Mutating a minibinder against a DUF2505 protein

The target, a DUF2505 domain-containing protein from Mycobacteriaceae, possibly one domain of it: MEHTLAFAAPAAQIHALFVSEDYWRSLAGFYRRLDPGTELTEFRAAGGGADVALRQVLPRADLPQIARKVIPVDMVITRRQHFAAYDAEKHWATGTFEATMPRAPGRLRGDYELSDTGTGCSFRVRSSCKVSIPLIGGTLEDLVLTNMRIMFNAERDFTAGRLSARG

The starting binder, a helical design of 67 residues: MPKYFLEISYILVFVMRFPIMEMRKNGKPTEEDKKKIRKSLEKIIEFFKEFDKEDKKEIKELKKKFE

Co-folded model of the target and the binder:
């Protein structure tokens, strides 16, 4: 799955947020509205890029009834992000992400491309997920990938709000 | 218990977070996204005949949040 998000700011400015610890702490705070146990568990800036890890926890008591029948523990999502250094000559940057849950089928991975446009920048996301379950795996992949598309749209809106606040 | 029920339950919880994220201010699903989610949830209900009435009701309530 591929989708493109737009920001009304240059790619360099958006990249600066993505390699900022303050940005990821703020994003973790935003996610605590959904997953109260969300924490920034790793942030390392090096060479103009960054490596980021978020741990999102939904307590078992907050799971819907159907899931509590079969999930004996809190639901933990580990999300890792890597951002390469901004390339000022090409006016773009790249990155990768990976998200995992214990015992969930498949693995969600993707890559990013951030590049200047005439009116700001374009943030391209390519996501893949493989669910090796006969007959229903493709349906589950569609759910995961559509969910990720919606989450990235929410993160775009969050990020755009921070640009306005910095003004 | 059907094979893969645990794995599918993790994915359902992942999707169920959408109603919380659809707080009407951030990341609104497109009409196409809503349709895909509803169709996929219908297929899951049909695939697992061993869902009891309360389980099916819970998935149907989730589907309604994407209408």
């Amino acid at each position: 799955m591929e989708h493109t998000l737009a920001f009304a700011a240059p790619a360099a400015q958006i990249h600066a947020l993505f390699v900022s610890e303050d940005y990821w702490r703020s994003l973790a705070g935003f996610y605590r509205r959904l997953d109260p146990g969300t924490e920034l568990t790793e942030f390392r800036a090096a060479g103009g890029g960054a490596d980021v890890a978020l741990r999102q926890v939904l307590p078992r008591a907050d799971l819907p009834q159907i899931a509590r029948k079969v999930i004996p523990v809190d639901m933990v999502i580990t999300r890792r992000q890597h951002f390469a250094a901004y390339d000022a000559e090409k006016h773009w940057a790249t990155g990768t992400f990976e998200a995992t849950m214990p015992r969930a089928p498949g693995r969600l991975r993707g890559d990013y491309e951030l590049s200047d446009t005439g009116t700001g920048c374009s943030f391209r996301v390519r996501s893949s997920c493989k669910v090796s379950i006969p007959l229903i795996g493709g349906t589950l992949e569609d759910l995961v990938l559509t969910n990720m598309r919606i989450m990235f749209n929410a993160e775009r809106d969050f990020t755009a709000g921070r640009l306005s606040a910095r003004g | 218990m059907p094979k893969y029920f645990l794995e599918i339950s993790y994915i359902l919880v992942f999707v169920m977070r959408f109603p919380i994220m659809e707080m009407r201010k951030n990341g609104k699903p497109t009409e196409e996204d809503k349709k895909k989610i509803r169709k996929s949830l219908e297929k899951i209900i049909e695939f697992f005949k061993e869902f009891d009435k309360e389980d099916k009701k819970e998935i149907k309530e989730l589907k309604k949040k994407f209408e």

The site spans several target helices and the strands and loops beside them. It is largely nonpolar, including Ile66, Val70, Met75, Leu140 and Ile150, with charged residues such as Asp35, Lys69 and Arg149 among them. The binder lays its first helix along this surface, and its other helices touch nearby.

Every structure and outcome here comes from computation, and no affinity has been measured. Each variant is made from the best design so far and compared with it. Mutations always refer to the binder.

1. What happens with V13I and I44W?

Prediction: Computed binding goes down sharply, and the starting design stays. Binder Val13 in the first helix rests against target Leu63, Pro64 and Met75, while binder Ile44 in the third meets target Ile136 and Leu140. Both replacements are larger, so crowding is plausible, but the variant cannot be placed reliably enough to tell.

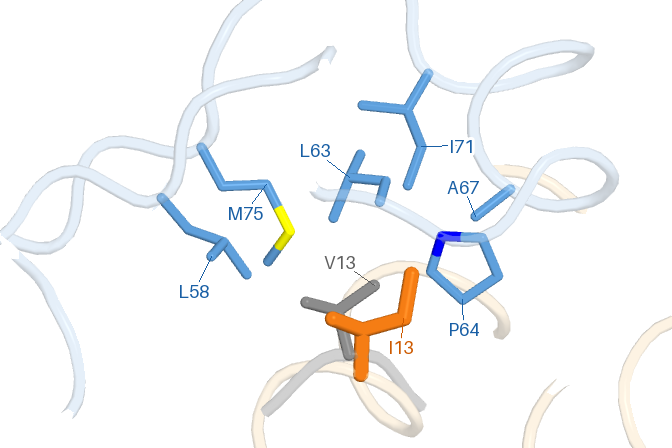
V13I near target Leu63, Pro64 and Met75, with the old side chain gray, the new one orange and target residues blue. These views use one predicted model apiece and draw its polar contacts as dashes; some don't hold up in repeat predictions, and the text doesn't count them.

2. How does the binder fare with F5Y and F18M?

Prediction: It scores about level with the starting design, which is kept. In the binder's first helix, Tyr5 preserves the phenylalanine's contacts with target Ile66 and Val70 and adds Lys69. In the following loop, Met18 holds target Asn147 but lets go of Ile150. The changes may offset each other, or both may matter little.

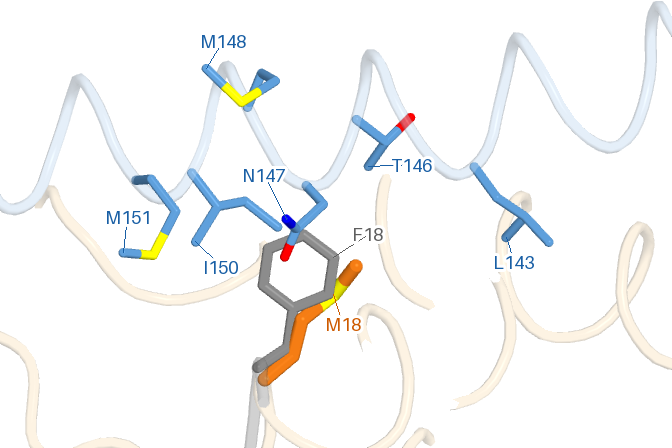
F18M beside target Asn147, Ile150 and Met151.

3. What do S9V and M21K do?

Prediction: The pair is predicted to improve binding and becomes the best design so far. Binder Ser9, in the first helix, touches only target Ala67, whereas valine also reaches Ile66, Val70 and Ile71. A branched nonpolar group probably suits this greasy patch better than a hydroxyl. In the binder's second helix, Lys21 gives up methionine's contacts with target Leu34 and Met151, though binder Pro19 and Phe18 pick these up. Neither mutation is tested alone.

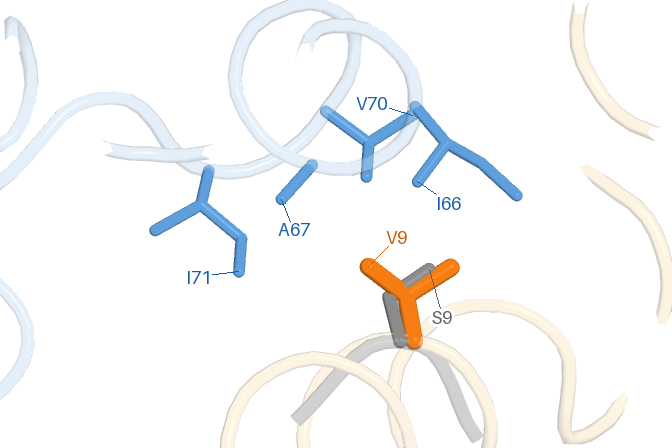
S9V among target Ile66, Ala67, Val70 and Ile71.

4. Where do G27Q and E58P lead?

Prediction: They are predicted to weaken binding greatly and are dropped. Binder Gln27, in a loop, lies against target Ala154 and Asp157, which glycine only grazes. However, binder Glu58 hydrogen-bonds to the backbone of target Gln65 and Ile66, and proline keeps only a packing contact with Ile66. Losing those bonds, and perhaps distorting the binder's fourth helix, could explain the fall.

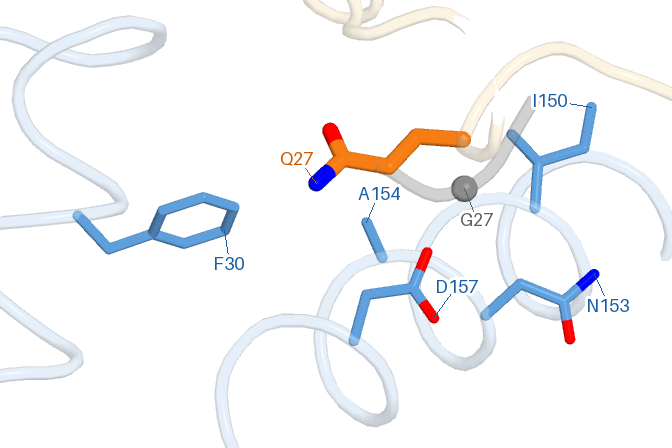
G27Q near target Ala154 and Asp157.

5. What follows from R17K and K36P?

Prediction: This variant scores far below the best design so far and is set aside. Binder Lys17, ending the first helix, retains arginine's salt bridge to target Asp35 and its contact with Ile77, adding Gln56 and Leu58. Binder position 36 only brushes target Thr146 either way. These contacts do not explain the loss, but proline, lacking a backbone NH, may disrupt the third helix.

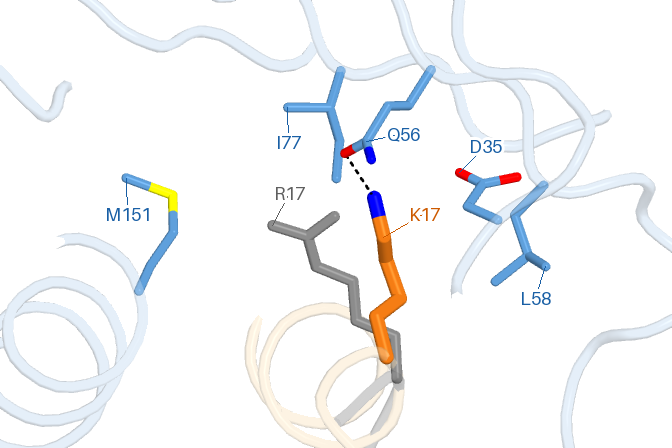
R17K with target Asp35, Gln56, Leu58 and Ile77.

6. How do F5Y and F47N work together?

Prediction: Computed binding goes up, and both mutations are carried forward. Binder Tyr5 stays on target Val70 and now hydrogen-bonds to Lys69, which phenylalanine's side chain cannot do. Binder Asn47, in the third helix, loses target Leu135 but keeps Ile136, which binder Ile8 and Phe48 now also touch. Since F5Y also appears in a variant with no net change, the gain may depend on its partner or background.

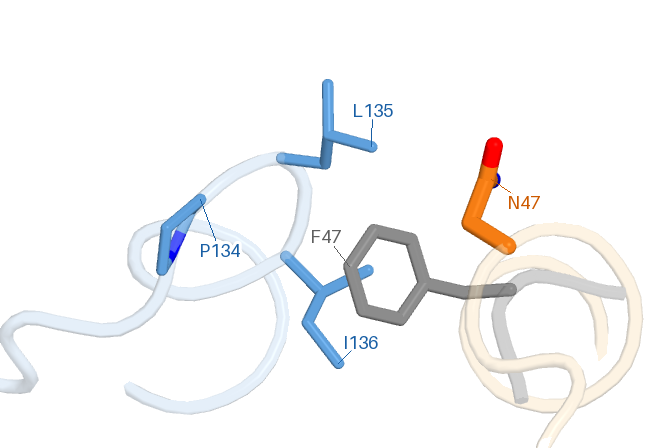
F47N beside target Pro134, Leu135 and Ile136.

7. What is the effect of Y4E and R17I?

Prediction: They are predicted to impair binding, so neither is kept. Near the binder's N terminus, Tyr4 covers target Ile133 and Pro134, while glutamate reaches only Ile133. Binder Ile17 touches target Leu58 but cannot replace the salt bridge to Asp35. A charge against a nonpolar loop and an acid without its partner could both contribute.

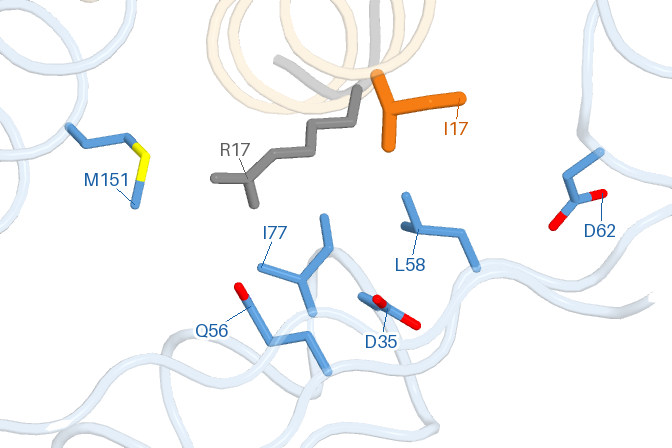
R17I near target Asp35 and Leu58.

8. What about V9Y with R17V?

Prediction: The variant scores below the best design so far and is discarded. Binder Tyr9 keeps valine's contacts with target Ile66, Ala67 and Val70 and adds Ile71, but neighboring binder Leu6 loses target Val70, hinting that the ring displaces it. Binder Val17 forfeits the bridge to target Asp35 and only skims Leu34 and Leu58.

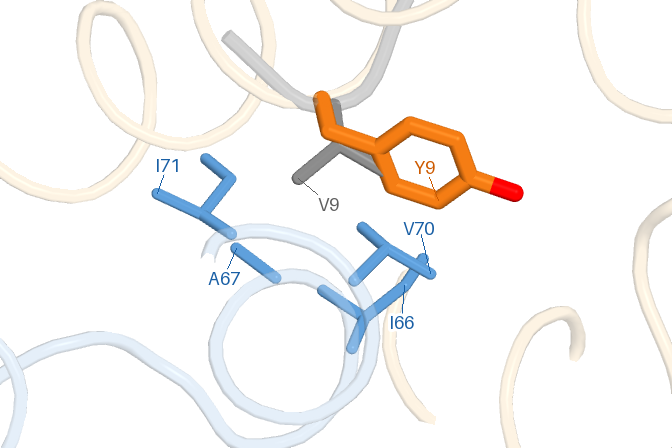
V9Y against target Ile66, Ala67, Val70 and Ile71.

9. How does the design respond to Y5N and F18N?

Prediction: Computed binding goes down, and the best design so far stands. Binder Asn5 touches target Ile133 in place of tyrosine's contacts with Lys69 and Val70. Binder Phe18 sits against target Leu34, Asn147 and Met151, whereas asparagine makes only faint contact. Small polar side chains probably leave these surfaces poorly covered.

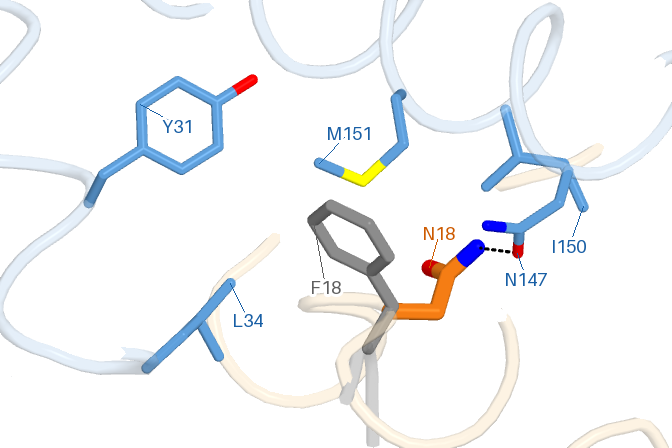
F18N near target Leu34, Asn147 and Met151.

10. What comes of Y10F and P19V?

Prediction: Binding is predicted to weaken, so both are left behind. Without its hydroxyl, the ring at binder position 10 in the first helix keeps target Met75 but exchanges Ile71 and Arg103 for Met101 and Ala104. Binder Val19 gains target Asn147 and Ile150, yet removing proline may loosen its loop. Binder Lys25 also comes near target Arg33, a potentially repulsive pairing.

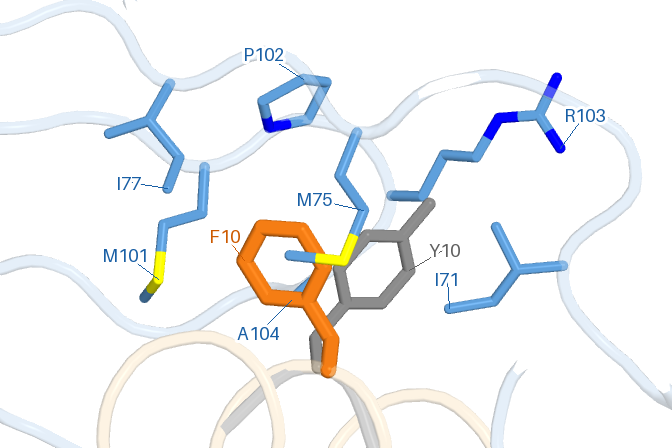
Y10F among target Ile71, Met75, Met101, Arg103 and Ala104.

11. What happens with E7Y and D33G?

Prediction: They are predicted to impair binding severely and are not adopted. In the binder's first helix, Tyr7 extends glutamate's contact with target Pro105 to Ala104, Val131 and Ile133. But binder Gly33 loses aspartate's salt bridge to target Arg149 and its packing against Ile150, and glycine may destabilize the third helix. The added contacts do not ensure a gain.

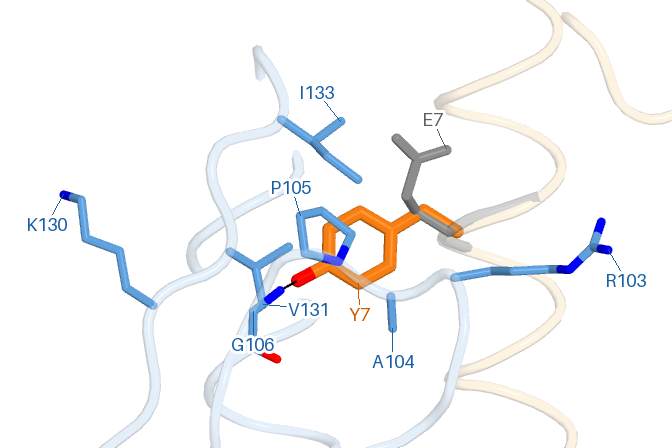
E7Y beside target Ala104, Pro105, Val131 and Ile133.

12. How do I11G and K43N compare?

Prediction: Computed binding drops steeply, and the variant is dropped. Binder Ile11, midway along the first helix, nestles among target Val131, Leu140 and Val144. Glycine hardly reaches Leu140 and probably leaves a cavity. In the binder's third helix, the shorter Asn43 also loses most of lysine's contact with target Thr139.

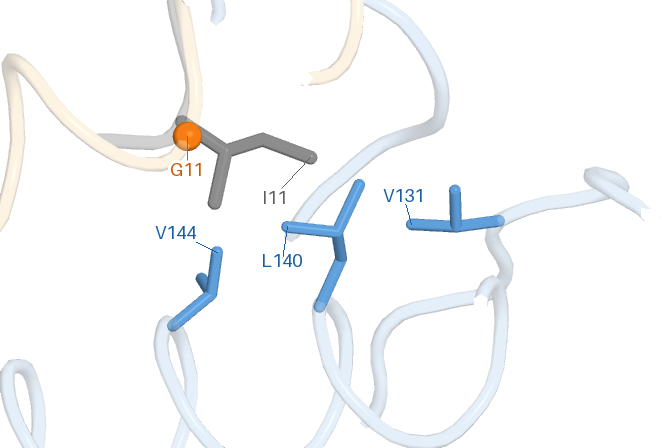
I11G facing target Val131, Leu140 and Val144.

13. What do V9A and F66I bring?

Prediction: This pair scores below the best design so far, which is retained. Binder Ala9 touches only target Ala67, surrendering valine's contacts with Ile66 and Val70. Near the binder's C terminus, Phe66 only grazes target Ile150, and isoleucine finds no lasting partner. An underfilled patch at position 9 is a reasonable explanation, though the other mutation could affect the fold.

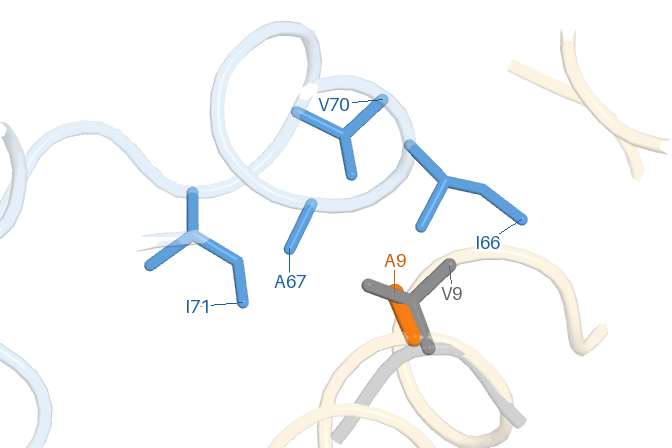
V9A near target Ile66, Ala67 and Val70.

14. Where do F18L and P29I lead?

Prediction: They are predicted to strengthen binding, giving a new best design so far. Binder Leu18 keeps target Asn147 and Met151 while releasing Leu34, and binder Ile29, also in a loop, meets target Ile150 as proline does. Nearby, binder Met23 gains target Met151, while binder Asn26 loses its contacts. This region may settle into a better fit, but the contacts single out neither mutation.

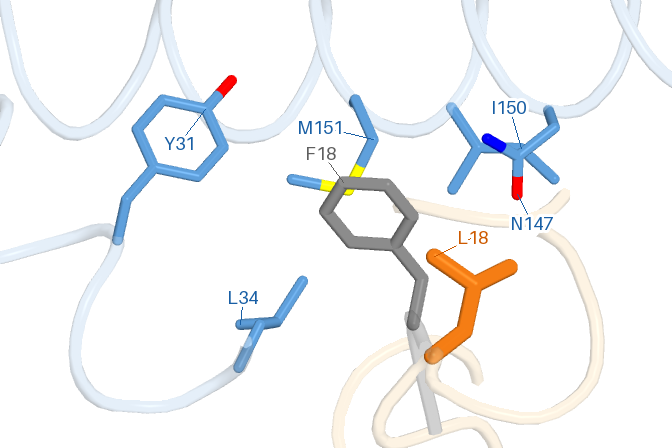
F18L with target Leu34, Asn147 and Met151.

15. What is the result of E7V and M16F?

Prediction: Computed binding goes down, and neither mutation stays. Binder Val7 keeps target Pro105 but trades Arg103 for Ile133, removing an acid from beside that arginine. Further along the first helix, binder Met16 lies on target Pro64 and Ile66, while phenylalanine meets Leu143 instead. The rigid ring may not fit where the flexible methionine does.

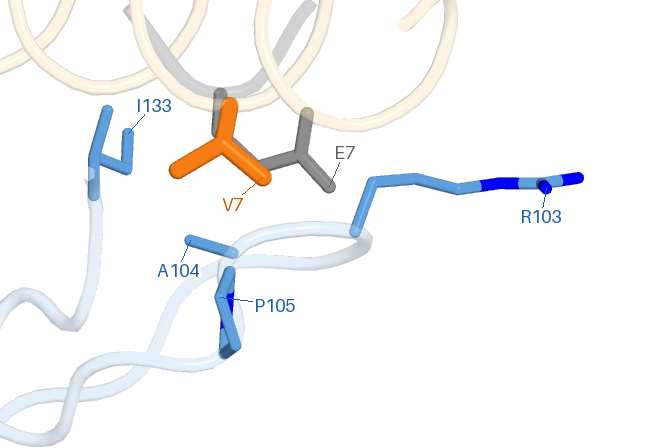
E7V near target Arg103, Pro105 and Ile133.

16. How does the binder fare with N26G and G27L?

Prediction: Computed binding is essentially unchanged, so the best design so far remains. Binder Asn26, ending the second helix, has no stable partner, and glycine only brushes target Phe30, Leu34 and Ala154. Binder Leu27 reaches target Ile150 and Met151, where glycine merely skims Asn153. Binder Leu18 meanwhile loses target Met151, so contacts may simply be redistributed.

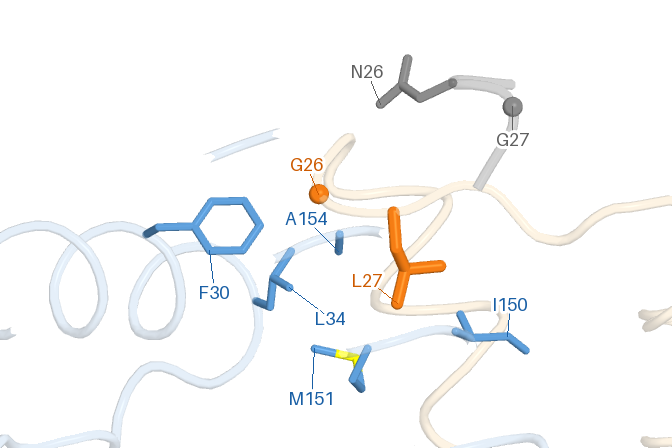
N26G and G27L near target Phe30, Leu34, Ile150, Met151 and Ala154, with the old binder overlaid on the new pose.

The best design overall is variant 14, carrying F5Y, S9V, F18L, M21K, P29I and F47N. It scores far above the starting design, with a confidently predicted interface.

Its sequence: MPKYYLEIVYILVFVMRLPIKEMRKNGKITEEDKKKIRKSLEKIIENFKEFDKEDKKEIKELKKKFE

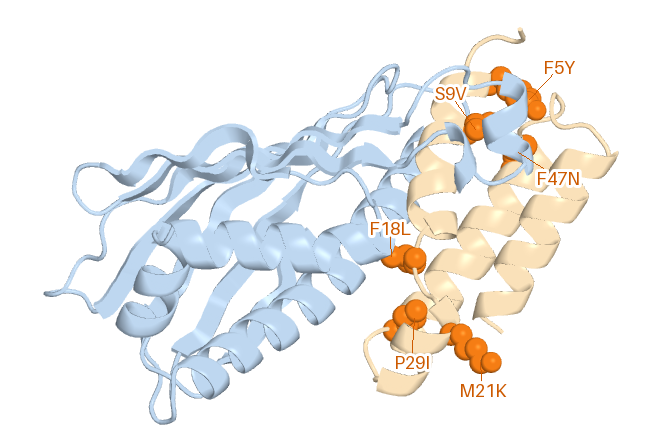
The whole final complex, with the target pale blue, the binder pale orange and side chains that differ from the start as orange spheres.

What does this target want from a binder?

Because mutations come in pairs, preferences at single positions are inferences. The predictions favor a first helix with a well-fitted nonpolar face: binder Val9 on target Ile66, Ala67 and Val70, binder Ile11 among target Val131, Leu140 and Val144, and binder Val13 and Met16 by target Pro64. They also favor tyrosines at binder positions 4, 5 and 10, and aliphatic side chains at 18 and 29, facing target Met151 and Ile150. Binder Phe14 lies against target Ile77, Met101 and Val144 but is never varied.

Around this face, the predictions favor keeping binder Arg17 paired with target Asp35, binder Asp33 with target Arg149, binder Glu7 beside target Arg103, and binder Glu58 bonded to the backbone of target Gln65 and Ile66. They disfavor variants that put proline or glycine within the contacting helices, remove these polar partners, shrink well-packed side chains, or add bulk at binder positions 9, 13, 16 and 44.